The site on this YlxR family protein from Bacillota is crowded with arginine and lysine, many in loops. A binder must accommodate their positive charges, cover their long aliphatic stems and find hydrogen bonds along the backbone between them. All structures and binding effects described here come from computation, not from experiment.

Target sequence: MKHIPQRMCVACRKMYPQNELIRLVRDNKTGEIKFDCDKKLFGRGAYICKNIDCIRNAEKKRGIERHFKCAVPKELYKAAEELI

Starting antibody Fv: VH: EVQLVESGGGLVQPGGSLRLSCAASGFILKNFLMNWVRQAPGKGLEWVGEILEMYGEETTHYAESVKGRFTISRDDSKNSLYLQMNSLKTEDTAVYYCARGDPGTVNEDGDDEVYDPWGQGTTVTVSS VL: DIVMTQTPLSLSVTPGQPASISCKSSQSLLDSDGNTDLNWVLQKPGQSPQRLIYEVSNRVSGVPDRFSGSGSGTDFTLKISRVEAEDVGVYYCMQDLGRLTFGQGTKLEIK

Modelled complex:
């Protein structure tokens, strides 16, 4: 890929190439949040650095909930840690 | 179909109390950020407050003009949102709407039916 | 809170003529995902508010293509290419990057 869009991590608020970030997408009807590991899902994304400090900080400050405006299960943050 | 229906408005004296209800259908209300928005006669729209559940705990925020007097709650078994209004003032006279907070999507035209439902509103009049 | 400022506050238009409404935010509405969280809402007489435009320029399903939104950062515009009698009402810009805030509203009337 010759150009990769920059996105902001919801935790550290710094910009990174999208391929360096975990991407999540929300279902607008159910509120279900899915990981988009292949960067192929349509929809609005939330982005987090692939490191433990950003994931735990996002959980602590509810960064994904605030971005998507929906409840987020605790298991989602644990699943994100497994993608590092 | 996503719908919101407000009820419970009426005439009340200054210093009185009133409880508004918002019944939701077509989605699970507790999974989403919900707002109360009001509109005084002849005026624009004003945000009143919001509620979102985080880890089984309700988180609420309020406009400064209503803080300490209004309380947002919900009843998950009835899929309903409430606004308890205490110590009412004439300035609280308005139509009150409940609304679901949804971010839009850049690349999808097909999701707009759950995009931003508003109820029909319920009227609160605070008058001597 | 993010302050939204609309101009004009009132607009009287001959049917078939264009209309343009400006909205300025007190800070950038660019979100962490690259989207801009600016919406246009119409309240027709006697009705509840209804969203017309989301994320600056995307029309809600069923909104006629004579409505178009544009802008970036802090400066946004709603245009109606040919105003029709059914377009009367009050138009609000609304941001949902943070807690909901609205512009003052622009009342559109037919001359």
């Amino acid at each position: 890929m010759k150009h990769i869009p920059q996105r902001m991590c919801v935790a550290c608020r710094k910009m990174y190439p999208q391929n360096e970030l975990i991407r999540l997408v929300r279902d607008n009807k159910t509120g279900e949040i899915k990981f988009d590991c292949d960067k192929k899902l349509f929809g609005r994304g939330a982005y987090i650095c692939k490191n433990i400090d950003c994931i735990r900080n996002a959980e602590k400050k509810r960064g994904i909930e605030r971005h998507f405006k929906c409840a987020v299960p605790k298991e989602l943050y644990k699943a994100a840690e497994e993608l590092i | 179909e996503v719908q919101l229906v407000e009820s419970g408005g009426g005439l009340v004296q200054p210093g009185g109390s009133l409880r508004l209800s918002c019944a939701a259908s077509g989605f699970i209300l507790k999974n989403f950020l919900m707002n109360w928005v009001r509109q005084a006669p002849g005026k624009g729209l004003e945000w009143v407050g919001e509620i979102l559940e985080m880890y089984g705990e309700e988180t609420t925020h309020y406009a400064e003009s209503v803080k300490g007097r209004f309380t947002i709650s919900r009843d998950d078994s009835k899929n309903s949102l409430y606004l308890q209004m205490n110590s009412l003032k004439t300035e609280d006279t308005a139509v009150y709407y409940c609304a679901r907070g949804d971010p839009g999507t850049v690349n999808e035209d097909g999701d707009d039916e759950v995009y931003d439902p508003w109820g029909q509103g319920t009227t609160v009049t605070v008058s001597s | 809170d993010i302050v939204m400022t609309q101009t004009p506050l009132s607009l009287s238009v001959t049917p078939g003529q264009p209309a343009s409404i400006s909205c300025k935010s007190s800070q950038s509405l660019l979100d962490s995902d690259g989207n801009t969280d600016l919406n246009w809402v119409l309240q027709k007489p006697g009705q509840s508010p209804q969203r017309l435009i989301y994320e600056v320029s995307n029309r809600v399903s069923g909104v006629p293509d004579r409505f178009s939104g544009s802008g970036s950062g802090t400066d946004f515009t709603l245009k109606i290419s040919r105003v029709e009698a059914e377009d009367v009402g009050v138009y609000y810009c609304m941001q949902d990057l943070g807690r909901l805030t609205f512009g003052q509203g622009t009342k559109l009337e037919i001359k």

Numbering is sequential along each chain. Binder residues carry VH or VL, and residues without a chain label belong to the target. Each variant is made from the current lead, initially the starting Fv, and its mutations carry forward only if it takes the lead.

## Variant 1

For VH Phe32Trp + VH Leu33Asp, predicted affinity falls sharply relative to the starting design. Originally, VH Phe32 rests against Thr30 and Gly31, while VH Leu33 contacts Lys69 and pairs with its backbone. The variant cannot be placed reliably, so the larger ring, the new charge or both may be responsible.

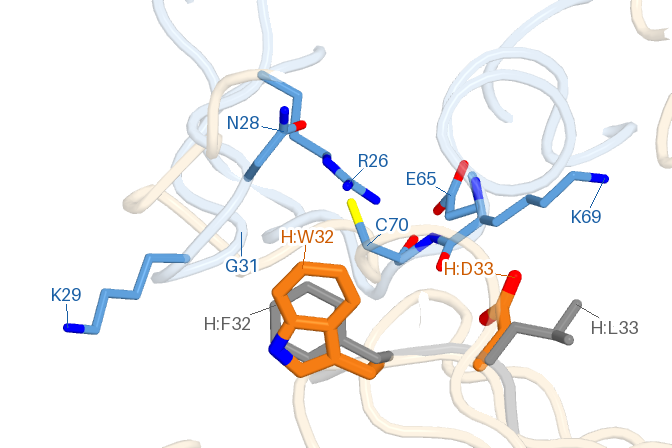
VH Phe32Trp + VH Leu33Asp is overlaid on the earlier pose near Gly31 and Lys69, with old side chains gray, new ones orange and target residues blue. In every panel, a dashed line is a polar contact in that particular model; the description keeps to bonds found in a majority of the models.

## Variant 2

The computed effect of VL Ser32Pro + VL Asp33Gly on binding is neutral. Proline gives up serine's hydrogen bonds to Met8 and His67 but lies against Met8 and Val10. Glycine loses aspartate's salt bridge to Arg44 and hydrogen bond to Arg7. A new backbone bond between VH Ile28 and Lys29 may help offset these losses.

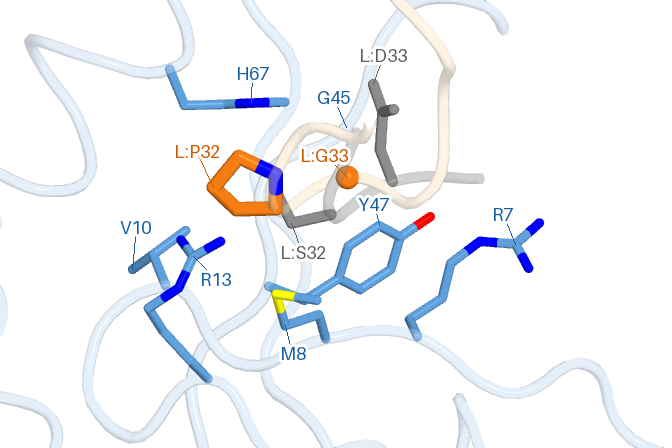
VL Ser32Pro + VL Asp33Gly is shown with Arg7, Met8, Val10 and His67.

## Variant 3

VH Glu53Tyr + VH Val114Tyr is predicted to benefit binding and becomes the current lead. Neither tyrosine's contacts explain this: VH position 53 still only grazes Ala71, and VH position 114 loses its contact with Asn28. The gain may come from a shift in pose, which brings VL Leu30 to Met8 and Arg13, and VL Asp31 to His67.

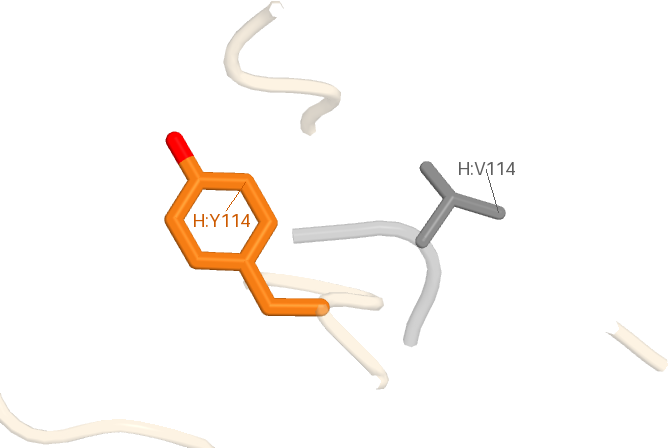
VH Val114Tyr is shown with the old binder overlaid on the new pose and no target residue close enough to draw.

## Variant 4

For VH Glu58Asp + VH Asp112Tyr + VL Arg99Pro, modelled binding is higher, and all three carry forward. VH Tyr112 lies against Arg44 and hydrogen bonds to its backbone, where aspartate has no stable contact. VL Pro99 settles against Arg66, replacing a like charge that only brushes it. VH position 58 stays disengaged. An aromatic ring suits arginine's flat guanidinium and long stem, although its contribution is not isolated.

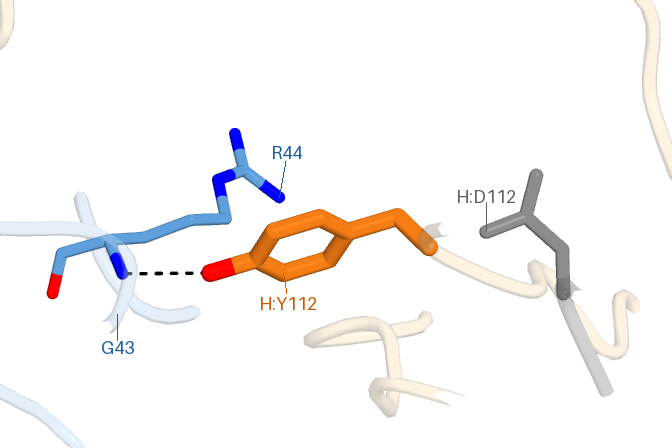
VH Asp112Tyr appears beside Gly43 and Arg44, with the old binder overlaid on the new pose.

## Variant 5

VH Asn31Arg + VH Met54Leu is expected to perform worse than the current lead. VH position 31 keeps its backbone bond to Ala71. VH Met54 spans Arg62, Lys74 and Tyr77, whereas branched leucine reaches only Arg62. Reduced packing or added positive charge may outweigh new VL salt bridges to Arg44.

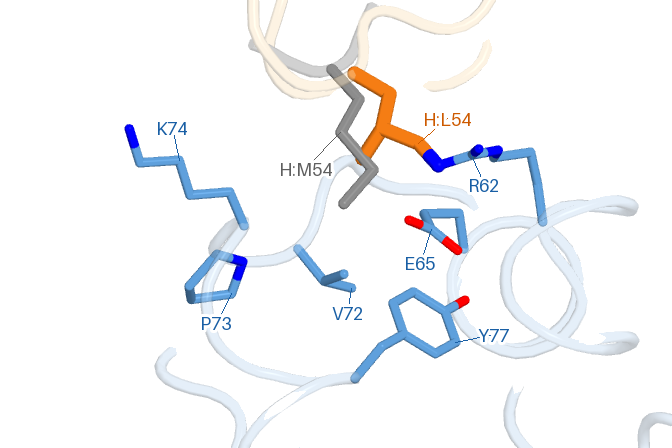
VH Met54Leu is shown with Arg62, Lys74 and Tyr77.

## Variant 6

For VH Asp102Val + VH Val106Tyr, predicted affinity stays level. VH position 102 remains marginal to Lys69. Where VH Val106 leans on Asn28, tyrosine bonds to it through the backbone and covers Phe42, Gly43 and Arg44. Lost contacts with Tyr77 and Arg26 elsewhere may cancel that gain.

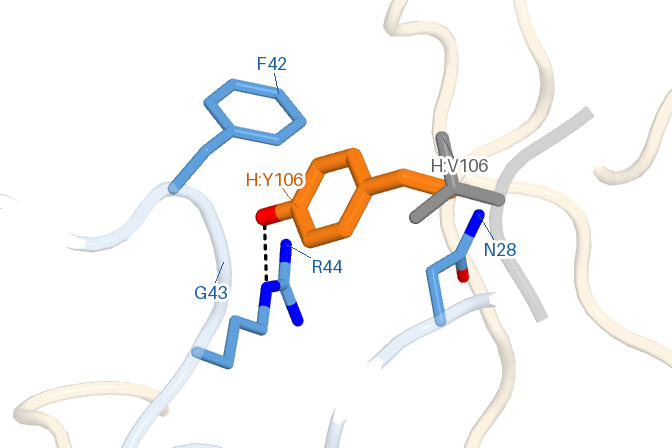
VH Val106Tyr is shown with Asn28, Phe42, Gly43 and Arg44.

## Variant 7

The prediction for VH Asp102Gln + VH Tyr114Val + VL Pro99Arg is neutral, and the lead is unchanged. VH position 102 still only skims Lys69. The two reversions remove a hydrogen bond to Arg44 and loosen contact with Arg66, while VH Glu108 gains Phe42. Neither VH Tyr114 nor VL Pro99 appears indispensable.

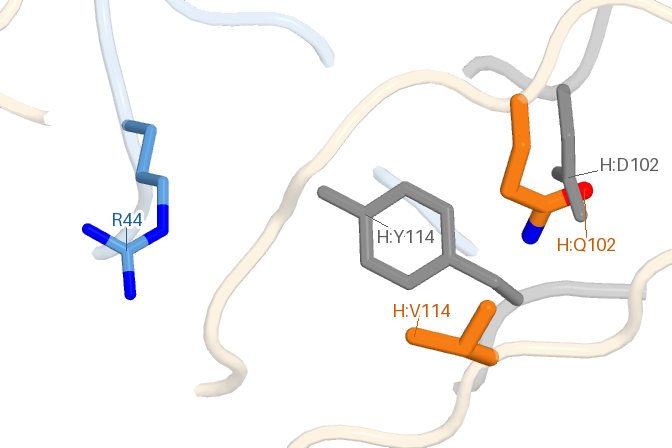
VH Asp102Gln + VH Tyr114Val is shown with Arg44.

## Variant 8

VH Leu52Lys + VL Leu97Phe + VL Gly98Asn is predicted to be severely detrimental to binding. In the lead, VH Leu52 sits against Glu65 and Cys70, while the two VL residues only graze Arg13 and Arg66. No dependable pose emerges. Lysine may be unwelcome near so many basic residues, or the larger VL side chains may not fit.

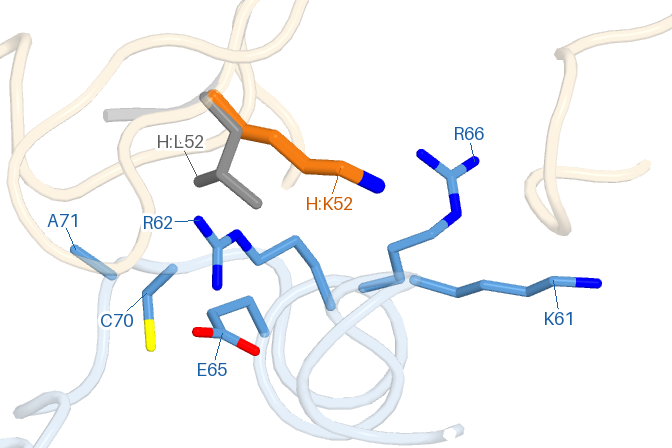
VH Leu52Lys is overlaid on the earlier pose near Arg62, Glu65, Arg66 and Cys70.

## Variant 9

For VH Tyr112Asn + VL Leu30Ile, computed binding is lower. Asparagine scarcely reaches Arg44, losing tyrosine's packing and hydrogen bond. VL Ile30 retains leucine's contacts with Met8 and Arg13 but loses Met15. Both changes cover less of the target, so either could contribute.

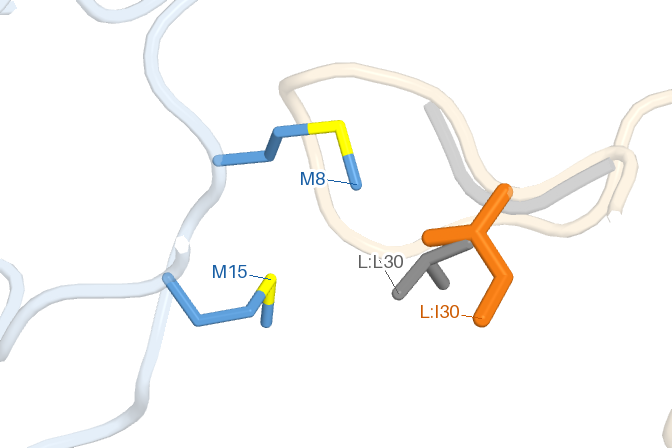
VL Leu30Ile is shown with Met8 and Met15.

## Variant 10

VH Phe32Glu + VL Pro99Trp is expected to perform worse than the current lead. Glutamate forms a salt bridge with Arg26, replacing a ring that only brushes Lys69 and Cys70. Tryptophan loses proline's close fit against Arg66, and VH Glu57 and VH Pro103 lose contacts with Arg62 and Arg26, respectively. The new charge pairing apparently cannot compensate.

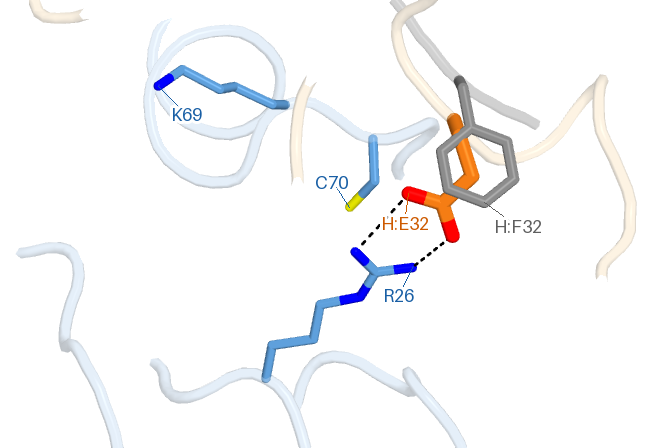
VH Phe32Glu is shown with Arg26, Lys69 and Cys70.

## Variant 11

For VH Asn31Ile + VH Tyr112Gln + VL Leu97Gln, predicted affinity falls. VH position 31 again keeps its backbone bond to Ala71, and VL Gln97 turns a glancing contact with Arg13 into a hydrogen bond. VH Gln112, however, releases Arg44. This second loss without the tyrosine suggests that its ring matters, although contacts with Arg62 and Tyr77 also disappear.

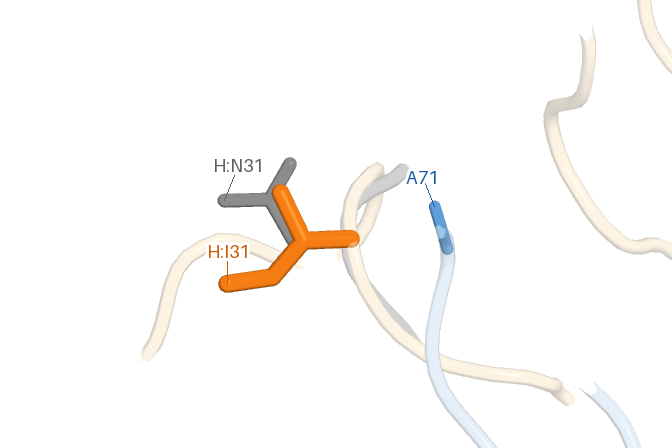
VH Asn31Ile is shown with Ala71.

## Variant 12

The computed effect of VL Ser32Gln + VL Asp37Gln + VL Leu97Tyr is strongly unfavorable. In the lead, VL Ser32 hydrogen bonds to the backbones of Met8 and Tyr47, while the other two positions contact little. Glutamine may be too long for serine's niche, but without a reliable pose this remains conjecture.

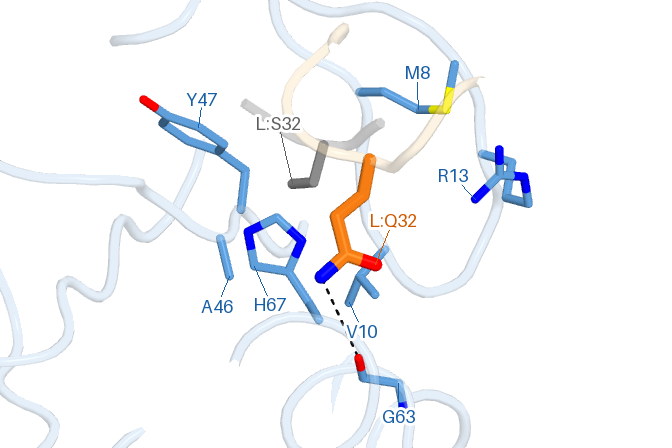
VL Ser32Gln is shown with Met8, Val10, Tyr47 and His67.

## Variant 13

VH Val106His + VL Asp31Val + VL Gly98Glu is predicted to harm binding greatly. Histidine trades valine's Asn28 contact for a backbone bond to Gly43. VL Val31 loses aspartate's close contact with His67, and VL Glu98 finds no steady partner where glycine grazes Arg66. The pose shifts and sheds contacts with Arg26, Arg62 and Tyr77, obscuring any single cause.

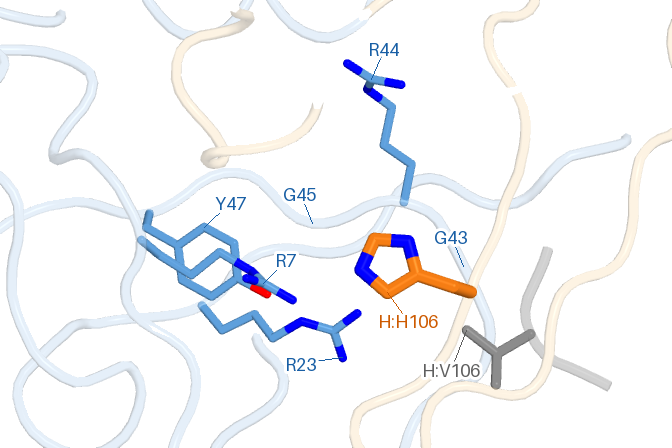
VH Val106His appears near Gly43 and Arg44, with the old binder overlaid on the new pose.

## Variant 14

For VH Pro103Asn + VL Ser32Ile, modelled binding is much lower. Asparagine exchanges proline's Arg26 contact for hydrogen bonds to Arg44 and His67. Isoleucine touches Val10 and His67 but loses serine's bonds to Met8 and Tyr47. Since VL Pro32 is tolerated in variant 2, bulk there, or lost rigidity in the VH loop, seems likelier than the missing hydroxyl alone.

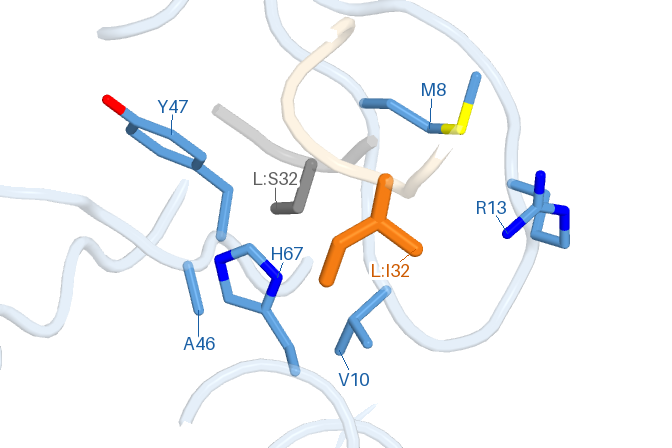
VL Ser32Ile is shown with Met8, Val10, Tyr47 and His67.

## Variant 15

VH Leu33Asp + VH Gly101Asp + VH Gly104Arg is expected to perform far worse than the current lead. Both aspartates keep their predecessors' contacts with Lys69 without forming a salt bridge. VH Arg104 loses glycine's backbone bond to Arg26 and presses against Arg44 in a shifted pose. Charge repulsion is plausible, though VH Leu33Asp also features in the large loss of variant 1.

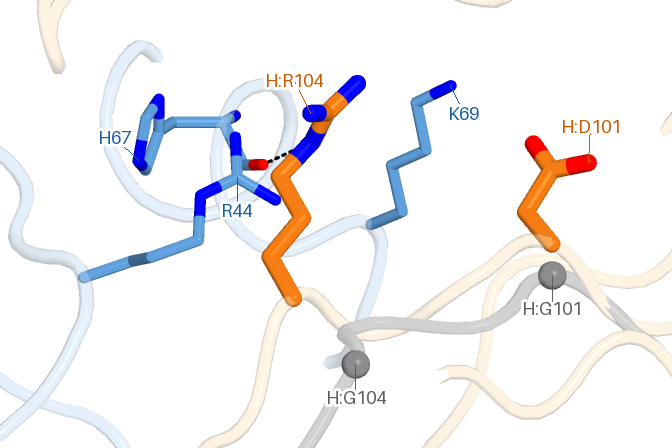
VH Gly104Arg + VH Gly101Asp appears near Arg44, His67 and Lys69, with the old binder overlaid on the new pose.

## Variant 16

For VH Pro103His + VH Tyr112Gly, predicted affinity falls. As the pose shifts, histidine leaves proline's partner Arg26 for Arg44, His67 and Lys69, while glycine abandons tyrosine's hold on Arg44. Reaching that arginine from another position does not appear to replace the original arrangement.

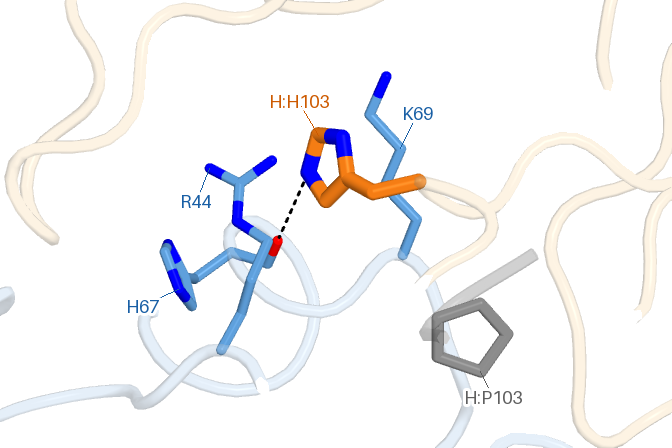
VH Pro103His appears near Arg44, His67 and Lys69, with the old binder overlaid on the new pose.

## Variant 17

The prediction for VH Tyr55Ser + VH Tyr115Thr is favorable, and it becomes the current lead. Serine only skims Lys74, where tyrosine rests against it, and VH position 115 has no stable contact before or after. The benefit may be indirect, through CDR-H3. Although VH Gly104 loses its bond to Arg26, VH Pro103 gains a backbone bond to Arg44, and VH Val106 adds one to Asn28 and reaches Phe42.

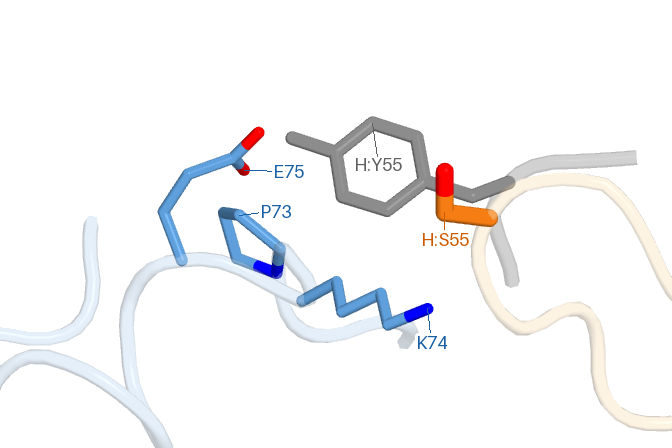
VH Tyr55Ser is shown with Pro73, Lys74 and Glu75.

## Variant 18

VL Asp33Leu + VL Asp96Tyr is predicted to be severely detrimental to binding. In the lead, VL Asp33 forms a salt bridge with Arg7 and bonds to the Gly45 backbone, while VL Asp96 holds Lys69. The variant has no trustworthy pose. Replacing two acids with bulky neutral groups probably suits this basic surface poorly, though glycine at VL position 33 is tolerated in variant 2.

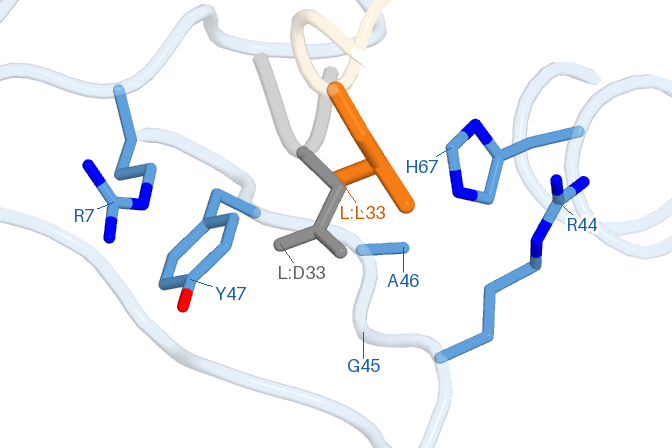
VL Asp33Leu is shown with Arg7, Arg44 and Gly45.

## What this target favors

The best design is variant 17, which carries VH Glu53Tyr + VH Tyr55Ser + VH Glu58Asp + VH Asp112Tyr + VH Val114Tyr + VH Tyr115Thr + VL Arg99Pro. It is predicted to bind far better than the start, with moderate confidence in its modelled interface.

Final Fv: VH: EVQLVESGGGLVQPGGSLRLSCAASGFILKNFLMNWVRQAPGKGLEWVGEILYMSGEDTTHYAESVKGRFTISRDDSKNSLYLQMNSLKTEDTAVYYCARGDPGTVNEDGDYEYTDPWGQGTTVTVSS VL: DIVMTQTPLSLSVTPGQPASISCKSSQSLLDSDGNTDLNWVLQKPGQSPQRLIYEVSNRVSGVPDRFSGSGSGTDFTLKISRVEAEDVGVYYCMQDLGPLTFGQGTKLEIK

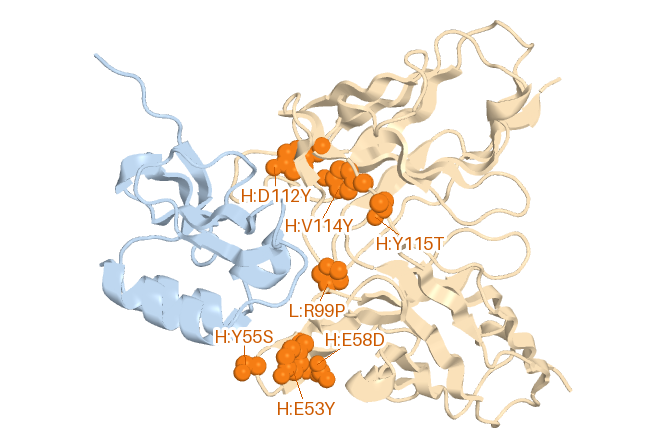
The final complex shows the target in pale blue and the binder in pale orange, with side chains changed from the start as orange spheres.

Because every variant combines mutations, individual preferences remain inferences. The predictions favor surrounding Arg44 with tyrosine at VH position 112, supported by VH Pro103 and acidic VL Glu55. They favor aliphatic side chains at VH Leu33, VH Leu52 and VL Leu30, against Lys69, Cys70 and Met8, respectively. VL positions 32 and 33 suit small residues beside Arg7 and Met8. VH Glu50, VH Glu57 and VL Asp33 pair with Arg66, Arg62 and Arg7, while VL Asp96 engages Lys69.

The predictions disfavor bulk at VL positions 32 and 33, positive charge at VH positions 52 and 104, and removal of the VH Tyr112 ring. They favor new contacts that leave the existing ones largely in place, since an extra salt bridge or hydrogen bond often accompanies an overall loss.